# Antibody Fv design against a bacterial thioredoxin

A methionine in a loop of the target, a bacterial thiol-disulfide isomerase/thioredoxin, sat where the heavy chain (HC) and light chain (LC) of the starting antibody Fv met. All structures and effects on binding described here were inferred by computation, not observed in experiments.

Target sequence: MKDIKVLGSGCANCKTTLKLIEEVAQARGVAINLEKVDDMAAILGYGVMSTPGVVIDGKVVHAGGVPDRRKVEAWLA

Starting Fv: VH: QVQLVQSGAEVKKPGASVKVSCKAFGYTFTLSYIHWVRQAPGQGLEWVGWIVPYNGKTKYAQKFQGRVTMTRDTSISTAYMELSRLRSDDTAVYYCARLPIDDDDYDNVVWGQGTMVTVSS VL: DIQMTQSPSSVSASVGDRVTIACRASQDIYNVLNWYQQRPGKAPQLLIYAADNLHSGVPSRFSGSGSGTDFTLTINSLQPEDFATYYCQQSYGQISTFGGGTKLEIK

Structure prediction before any mutation:
């Protein structure tokens, strides 16, 4: 089971990214632990310059703009 | 009013170090990045790096790795950039800037006035 | 580091012209690209953020477009105050870079 954090203070792209990750996980039957990180100090601690950030098992894999579905599918393979 | 105020112009010899300060006013200093950007005379903008004032975390452009150190003093809301082993092509205006990470925060973009650093024999 | 290639390096145009400036990234940066205007002796000023969002107070004759690797700044109906240097900046990930700049000069 992958630990996935979406970094962002509630922007539209952050919400879209959360929903996309949920949709792909459900479509593929993959169990995930999905957390929204909206505390600014915590977000800055990851060192991303743009939200949404995506962190998988402690590693920043995306930092800005809504990831495309194929990228999310690769994360959940 | 959000403002960044930088230290004054510096003249240095090759091989020396320079430390530029950037004092923040009108916002929560610890909860945003401070970026450093330089511009040689007649040249383009060059990103040097950023610091997170909350915890002191930094990231530097590859070109400056090993010569630049960014620090801060949160008690006086001031960020610092130190560049060592100066050479003539380090002559530039050095800017600090507060750049937001969320699309919702772009009304709070601010640049310092710039600090001229001249490196000459 | 992500390389940003900006073209042209300079352009001559007249008041009222339409000008386009291109910026290309060496890898996918999604929409994480800003445009700045810089007048001589001044700090840069933000025009466009996230590829196509107009910064507060910027005239509507400025627009941005693009995503992925190819981005464009367009100035419609050029005004005398628009003669300046323009820079793109990517801020995807943890390292930022600027394009080389485009100097817009009066013909």
């Amino acid at each position: 089971m992958k630990d996935i954090k979406v970094l962002g203070s509630g922007c539209a792209n952050c919400k879209t990214t959360l929903k996309l990750i949920e949709e792909v996980a459900q479509a593929r039957g993959v169990a995930i632990n999905l957390e929204k990180v909206d505390d600014m100090a915590a977000i800055l601690g990851y060192g991303v310059m743009s939200t949404p950030g995506v962190v998988i098992d402690g590693k920043v894999v995306h930092a800005g703009g809504v990831p495309d579905r194929r990228k999310v599918e690769a994360w959940l393979a | 009013q959000v403002q960044l105020v930088q230290s004054g112009a510096e003249v240095k010899k090759p091989g020396a170090s320079v430390k530029v300060s950037c004092k923040a006013f009108g916002y929560t200093f610890t909860l945003s990045y401070i970026h450093w950007v330089r511009q040689a005379p007649g040249q383009g903008l060059e990103w040097v790096g950023w610091i997170v004032p909350y915890n002191g975390k930094t990231k530097y452009a590859q070109k400056f790795q090993g010569r630049v150190t960014m620090t801060r003093d949160t008690s006086i809301s001031t960020a610092y950039m130190e560049l060592s082993r100066l050479r003539s092509d380090d002559t530039a205006v050095y800017y600090c800037a507060r750049l937001p990470i969320d699309d919702d925060d772009y009304d709070n973009v601010v640049w310092g006035q710039g600090t001229m650093v001249t490196v000459s024999s | 580091d992500i390389q940003m290639t900006q073209s042209p390096s300079s352009v001559s145009a007249s008041v009222g012209d339409r000008v386009t400036i291109a910026c290309r990234a060496s890898q996918d940066i999604y929409n994480v690209l800003n445009w700045y205007q810089q007048r001589p002796g001044k700090a840069p000023q933000l025009l466009i953020y996230a590829a196509d969002n107009l910064h507060s107070g910027v005239p509507s004759r400025f627009s941005g477009s693009g995503s992925g690797t190819d981005f464009t700044l367009t100035i419609n109906s050029l005004q005398p105050e628009d003669f300046a240097t323009y820079y793109c900046q990517q801020s995807y990930g943890q390292i930022s870079t600027f394009g080389g700049g485009t100097k817009l000069e009066i013909k």

That residue, Met49, lay against HC His35, HC Trp50, LC Ser91 and LC Ser96. Binder residues are marked HC or LC and numbered sequentially along each chain; unmarked residues belong to the target. Each trial was built on and compared with the parent, the best design up to that point.

## The light chain around Met49 and Gly64

Trial 1 made the replacement LC Tyr92Asp in CDR-L3, where the tyrosine hydrogen-bonded to His62 and Lys71 and rested on His62, Ala63 and Gly64. The variant ranked worse and was dropped. It had no reliable pose, but aspartate was probably too short to span the surface that the ring had covered.

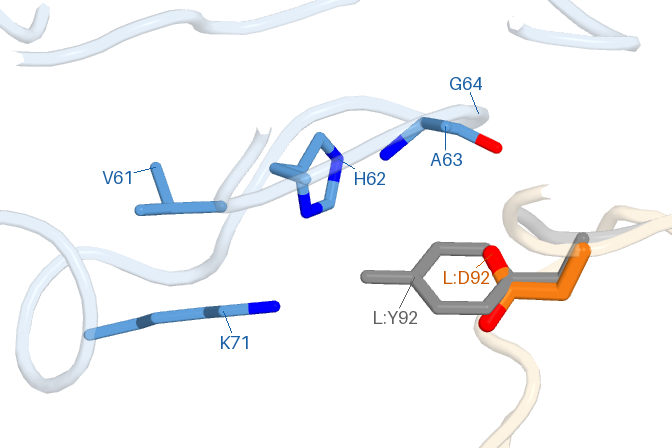
LC Tyr92Asp is laid onto the parent's pose near His62 and Lys71, with the old side chain gray, the new one orange and target residues blue. These views use one predicted model apiece and draw its polar contacts as dashes; the text goes by what most predictions agree on, which may be fewer bonds.

In trial 2, LC Val32Leu lengthened a CDR-L1 side chain that touched Ser50 and Gly64. This was predicted to be severely damaging, and valine stayed. The complex could not be modelled with confidence; there may have been no room for an extra carbon so near the target's backbone.

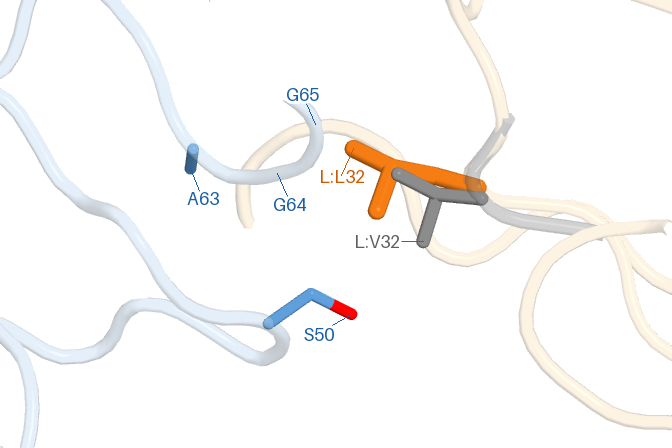
LC Val32Leu is overlaid on the parent's pose beside Ser50 and Gly64.

Trial 3 tested LC Gln94Tyr in CDR-L3, where glutamine hydrogen-bonded to the Tyr46 backbone and leaned on Gly47. The replacement was predicted to be tolerated, ranking about level with the parent, which was kept. Tyrosine touched Gly47 and Val60, while HC Ile101 gained contact with Ser50 and lost a backbone hydrogen bond to Thr51. New packing may have roughly offset the lost bonds.

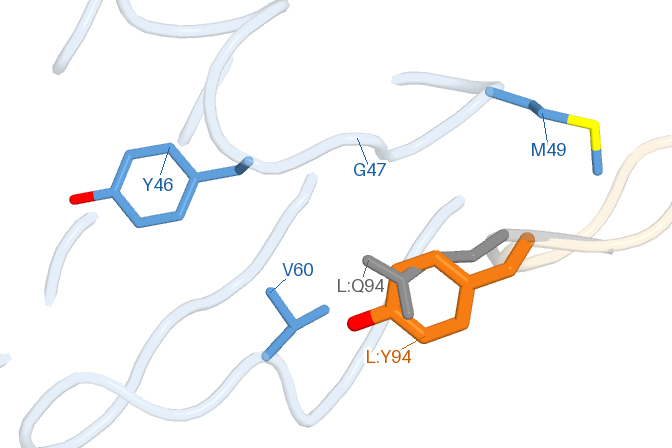
LC Gln94Tyr is shown with Tyr46, Gly47 and Val60.

LC Gly93Ser, in trial 4, added a side chain where CDR-L3 made backbone-to-backbone hydrogen bonds with Met49 and Ala63. The result was a far poorer predicted binder and was discarded. No dependable pose emerged. Such close pairing of backbones probably required glycine's small size or its conformational freedom.

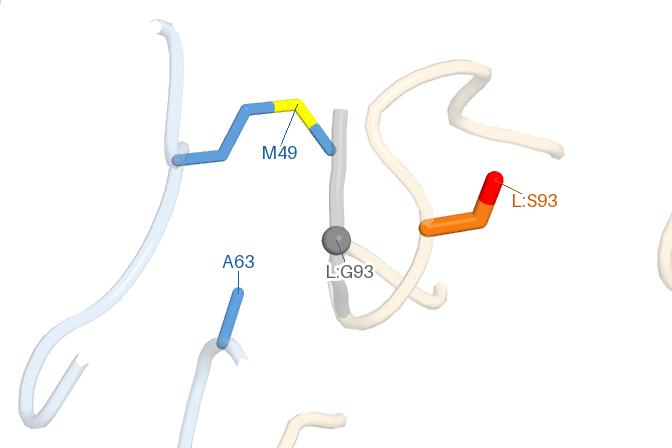
LC Gly93Ser is placed on the parent's pose next to Met49 and Ala63.

Trial 5, LC Gln94Asn, shortened the amide side chain that reached Tyr46 and Gly47. It ranked worse, so glutamine remained. Asparagine only grazed Gly47 and Met49, apparently falling short of the Tyr46 backbone. Elsewhere, LC Tyr92 lost its hold on His62, and HC Tyr33 came away from Gly47.

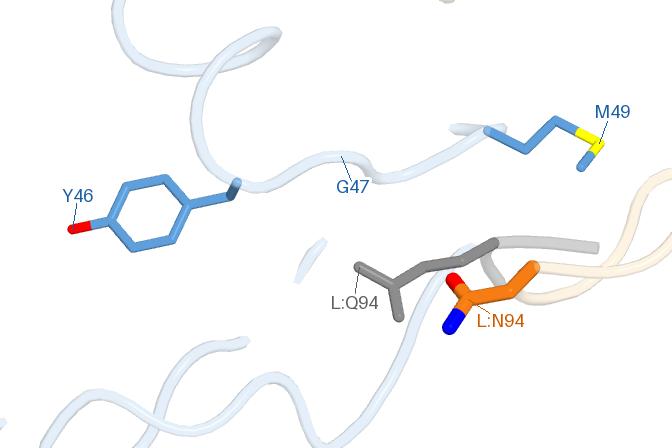
LC Gln94Asn appears alongside Tyr46, Gly47 and Met49.

## The heavy chain along the Leu44 helix

Trial 6 introduced HC Tyr54Arg in CDR-H2, where the ring lay on Ala41. Predicted to be damaging, it was not carried forward. The variant's pose was uncertain, although a flexible, charged side chain was plausibly a poorer partner for alanine's methyl group.

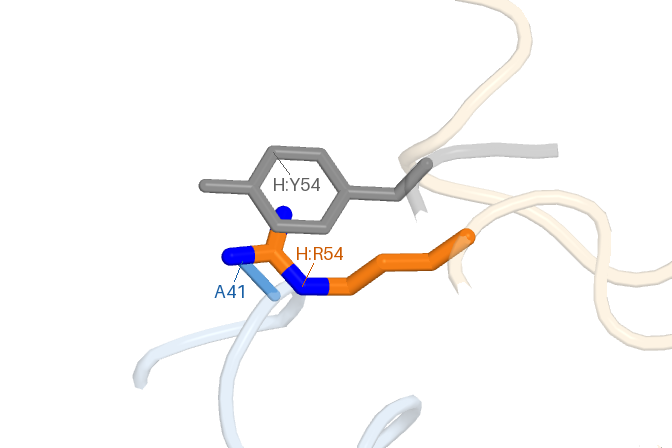
HC Tyr54Arg is drawn with Ala41.

Trial 7 combined HC Leu31Lys, HC Tyr54Glu, HC Lys57Glu and HC Val109Thr. In the parent, the leucine and tyrosine touched Ala41, the lysine hydrogen-bonded to the Gly45 backbone, and the valine had no consistent target contact. The combination ranked worse and was set aside.

The pose shifted, putting HC Glu54 on Met40 and HC Glu57 on Leu44, with neither HC Lys31 nor HC Thr109 steadily engaged. HC Trp50 picked up Leu44 and CDR-H3 reached Cys11 and Asn13, but HC Tyr33 lost Gly47 and Val48. The cost could not be assigned to any single replacement.

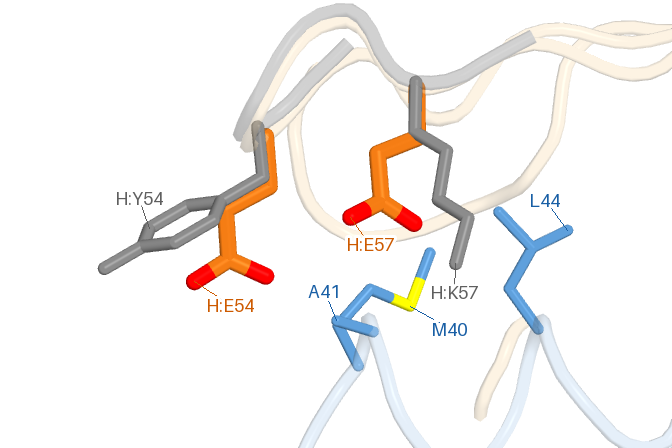
HC Lys57Glu and HC Tyr54Glu are shown near Met40, Ala41 and Leu44, with the parent laid onto the new pose.

In trial 8, HC Tyr33Leu changed a CDR-H1 residue that contacted Leu44, Gly47 and Val48 and hydrogen-bonded to the Val48 backbone. The variant ranked better and became the parent. Leucine gave up that bond and settled against Leu44 and Met49. A compact aliphatic group seemed to suit these nonpolar side chains well enough to outweigh the loss.

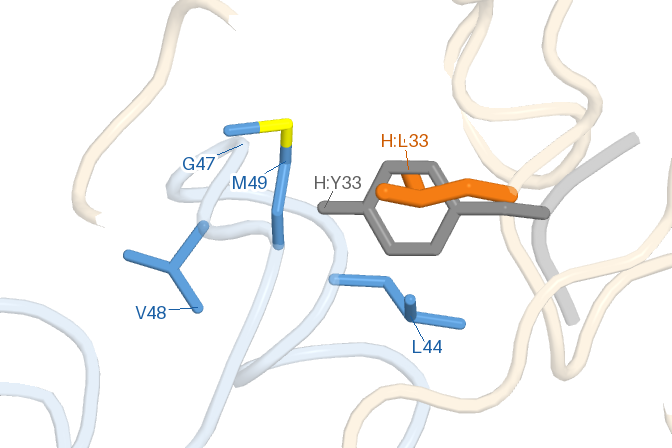
HC Tyr33Leu is seen among Leu44, Gly47, Val48 and Met49.

## CDR-L3 and the heavy-chain contacts with Met40

Trial 9 made the replacement LC Ser96Tyr, at a small CDR-L3 residue lying against Met49. It ranked far worse, and serine was retained. With no trustworthy pose, the likeliest explanation was that the ring took up space the methionine needed.

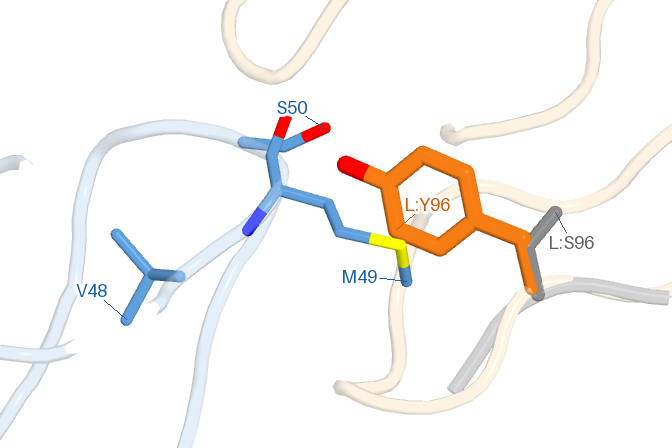
LC Ser96Tyr is superimposed on the parent's pose by Val48, Met49 and Ser50.

With LC Tyr92Leu, trial 10 exchanged the residue that bonded to His62 and Lys71 and covered Ala63 and Gly64. This gave a much poorer predicted binder, leaving the parent in place. Leucine merely brushed Met49, Ala63 and Gly64, suggesting that hydrophobicity alone could not stand in for a flat ring with a polar tip.

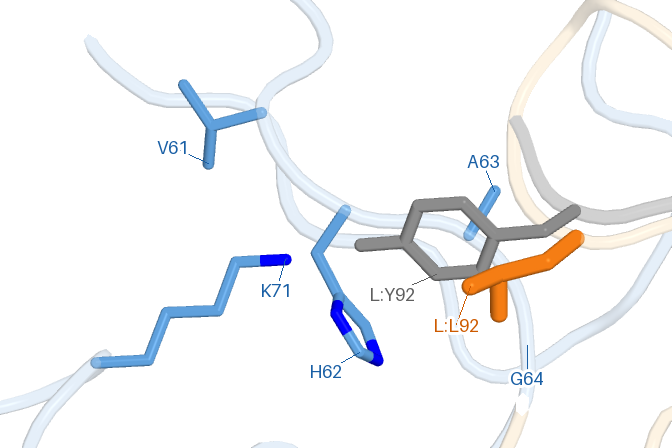
LC Tyr92Leu is shown with His62, Ala63, Gly64 and Lys71.

Trial 11 brought together HC Leu31Asn, HC Ile101Tyr, LC Ile95Leu and LC Ser96Arg. In this parent, HC Leu31 touched Met40, while HC Ile101 of CDR-H3 nestled among Met40, Leu44, Met49 and Thr51, its backbone hydrogen-bonded to Thr51. LC Ser96 rested on Met49, which LC Ile95 only skimmed.

The set was predicted to be highly damaging and was rejected. It yielded no convincing pose. Crowding of Met49 by the larger tyrosine and arginine was a possible cause, though the replacements were not tested separately.

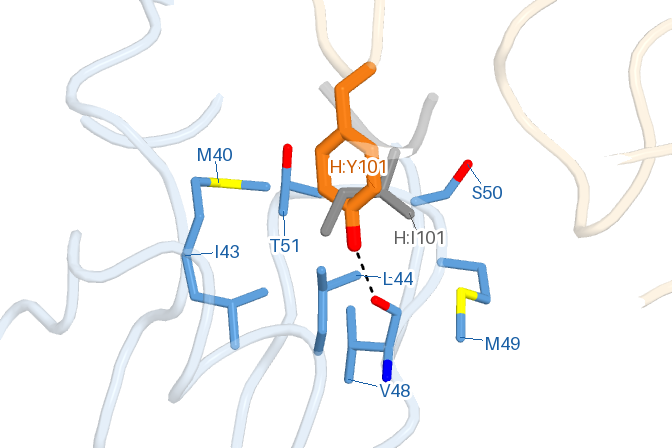
HC Ile101Tyr is drawn among Met40, Leu44, Met49 and Thr51.

In trial 12, HC Leu31Val trimmed the CDR-H1 side chain that met Met40. The variant ranked worse and was not kept. Valine made no lasting contact with the target, presumably because it could not reach the helix.

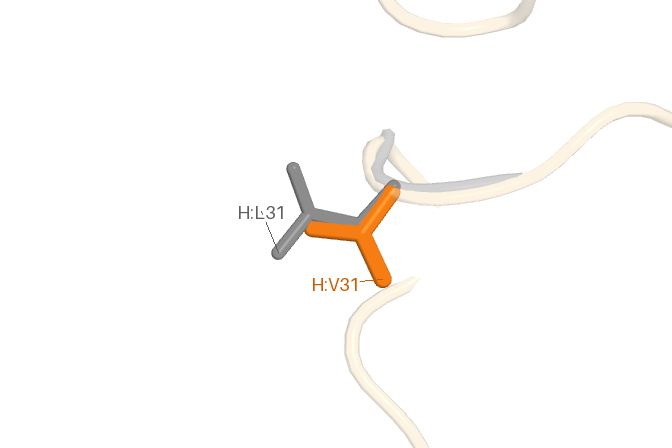
HC Leu31Val is shown with the parent laid onto the new pose and no target residue near enough to draw.

Trial 13, LC Tyr92Ser, kept a hydroxyl at the position that bonded to His62 and Lys71 but removed the ring. A poorer predicted binder resulted, and the parent stood. Serine made only glancing contact with Met49 and Ala63, and LC Gly93 lost its backbone bond to Met49. The ring had probably both carried the hydroxyl to its partners and steadied the neighboring backbone.

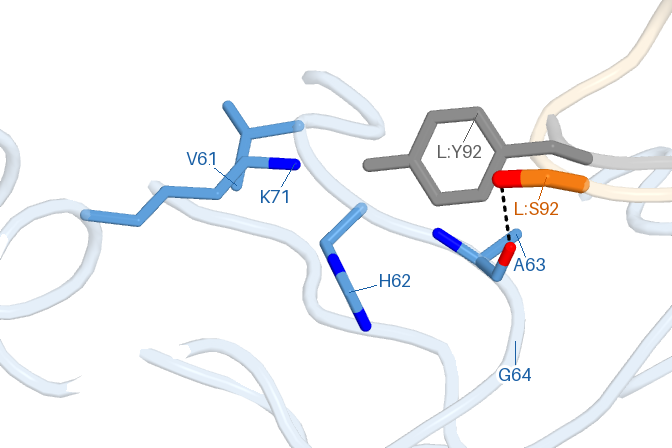
LC Tyr92Ser appears with His62, Ala63 and Lys71.

Trial 14 used LC Tyr92Ala to reduce the same partner of His62 and Lys71 to a methyl group. This was predicted to be damaging, so tyrosine stayed. Alanine scarcely reached Met49 and Ala63, and HC Asp102 lost its hydrogen bond to Thr51. Like the other substitutes here, it apparently lacked tyrosine's combination of reach, flat surface and hydrogen bonding.

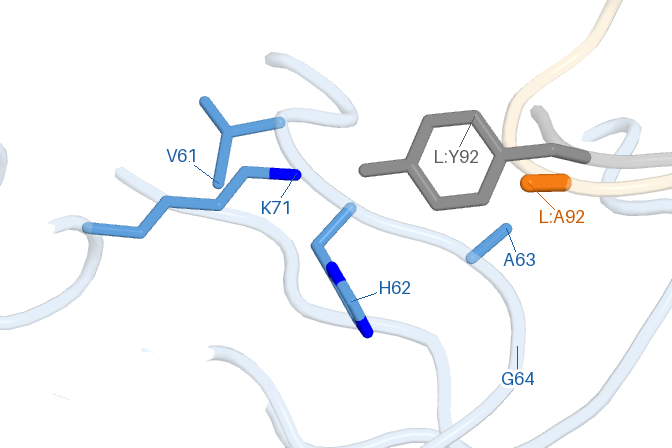
LC Tyr92Ala is pictured beside His62, Ala63, Gly64 and Lys71.

Trial 15 applied LC Gln94Tyr to the parent carrying HC Leu33, in which the glutamine bonded to the backbones of Tyr46 and Gly47 and touched Gly47 and Val60. This time it ranked worse, and glutamine was kept. Tyrosine retained only Val60. LC Tyr92 lost its His62 bond and LC Tyr30 left Pro67, although LC Asp28 also moved clear of the like-charged Asp68. Glutamine was more fully engaged in this parent, which may explain why a previously tolerated replacement now carried a cost.

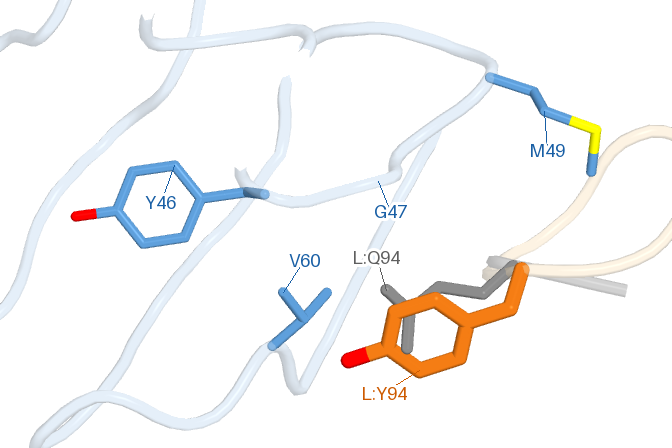
LC Gln94Tyr is displayed with Tyr46, Gly47, Met49 and Val60.

## The flanks at Val66 and the Leu44 helix

Trial 16 tested LC Tyr30Asn in CDR-L1, where the ring lay against His62 and Pro67. The replacement was predicted to be advantageous and joined HC Leu33 in the new parent. Asparagine hydrogen-bonded to the backbones of Gly64 and Val66. This glycine-rich loop offered accessible backbone groups, which a short amide probably matched better than a bulky ring.

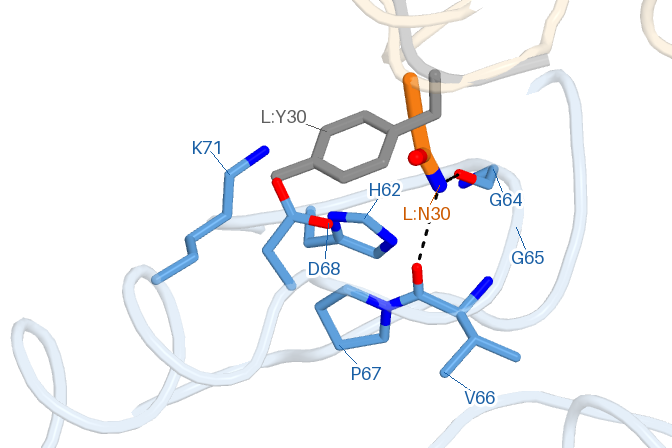
LC Tyr30Asn is shown near His62, Gly64, Val66 and Pro67.

In trial 17, HC Leu31Lys put a charge at the position resting on Met40. The variant was a poorer predicted binder, and leucine remained. Lysine touched Met40 and Leu44 only lightly, and HC Lys57 lost contact with Gly47. New hydrogen bonds from HC Asp103 to Asn13 and from the LC Ser91 backbone to Ser50 seemingly did not make up for the lost packing.

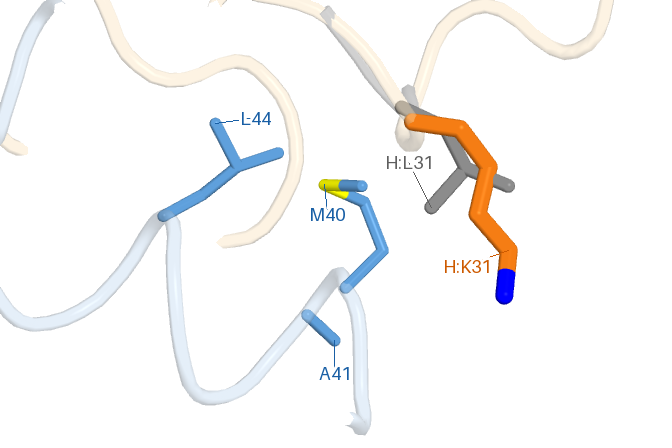
HC Leu31Lys is drawn beside Met40, Ala41 and Leu44.

Trial 18 combined HC Val52Asn in CDR-H2 with HC Leu99Phe, HC Asp103Leu and HC Val109Thr in CDR-H3. HC Val52 had leaned on Leu44 and HC Asp103 had grazed Asn13, while the other two had no consistent target contact. The combination ranked better and was adopted whole.

HC Asn52 hydrogen-bonded to the Leu44 backbone, HC Leu103 still only brushed Asn13, and HC Phe99 and HC Thr109 found no steady partner on the target. The LC Ser91 backbone gained a bond to Ser50, and HC Lys57 lost Gly47. The asparagine's bond was a plausible contributor, but it was not isolated from possible effects of the other replacements on the shape of CDR-H3.

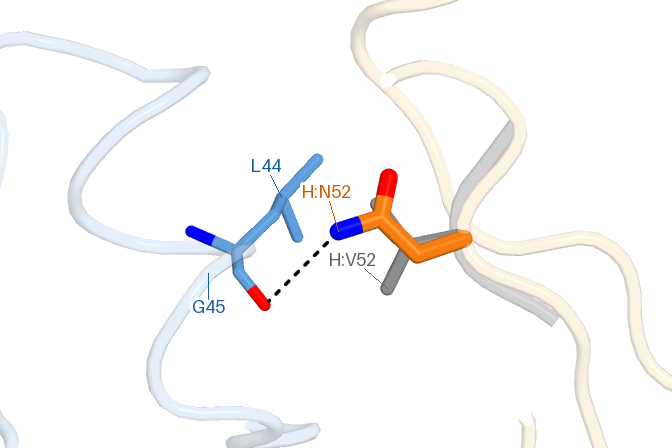
HC Val52Asn is shown with Leu44 and Gly45.

## The whole interface

The design from trial 18 was the best overall and a far better predicted binder than the starting Fv. It carried HC Tyr33Leu, HC Val52Asn, HC Leu99Phe, HC Asp103Leu, HC Val109Thr and LC Tyr30Asn, and its interface was modelled with confidence.

Final Fv: VH: QVQLVQSGAEVKKPGASVKVSCKAFGYTFTLSLIHWVRQAPGQGLEWVGWINPYNGKTKYAQKFQGRVTMTRDTSISTAYMELSRLRSDDTAVYYCARFPIDLDDYDNTVWGQGTMVTVSS VL: DIQMTQSPSSVSASVGDRVTIACRASQDINNVLNWYQQRPGKAPQLLIYAADNLHSGVPSRFSGSGSGTDFTLTINSLQPEDFATYYCQQSYGQISTFGGGTKLEIK

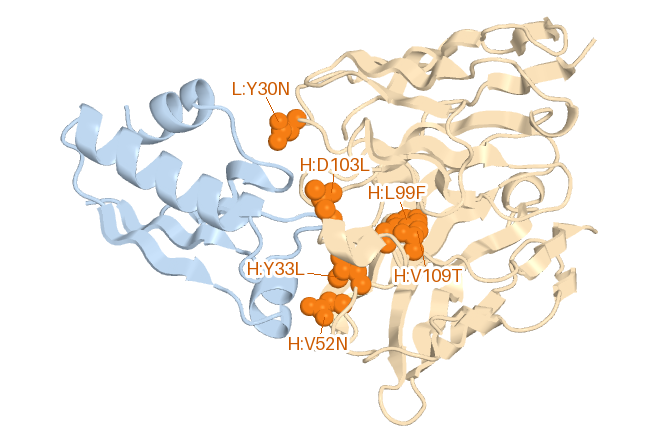
The final complex is shown with the target pale blue, the binder pale orange and side chains that differ from the start as orange spheres.

The predictions favored a close, uncrowded enclosure for Met49, lined by HC Leu33, HC His35, HC Trp50 and HC Ile101 together with the small LC Ser91 and LC Ser96. Along the neighboring helix, they preferred leucine at HC 31 and HC 33 and tyrosine at HC 54, giving nonpolar cover to Met40, Ala41 and Leu44.

They also favored hydrogen bonds to the target's backbone, from glycine at LC 93, glutamine at LC 94, asparagine at LC 30 and possibly asparagine at HC 52. Tyrosine at LC 92, bridging His62 and Lys71, outranked every alternative tried. HC Asp102 bonded to Ser9 and Thr51, although it was never varied.

On these predictions, the things to avoid were extra bulk at LC 32, LC 93 or LC 96, shorter side chains at HC 31 or LC 94, positive charge at HC 31 or HC 54, and loss of LC Tyr92.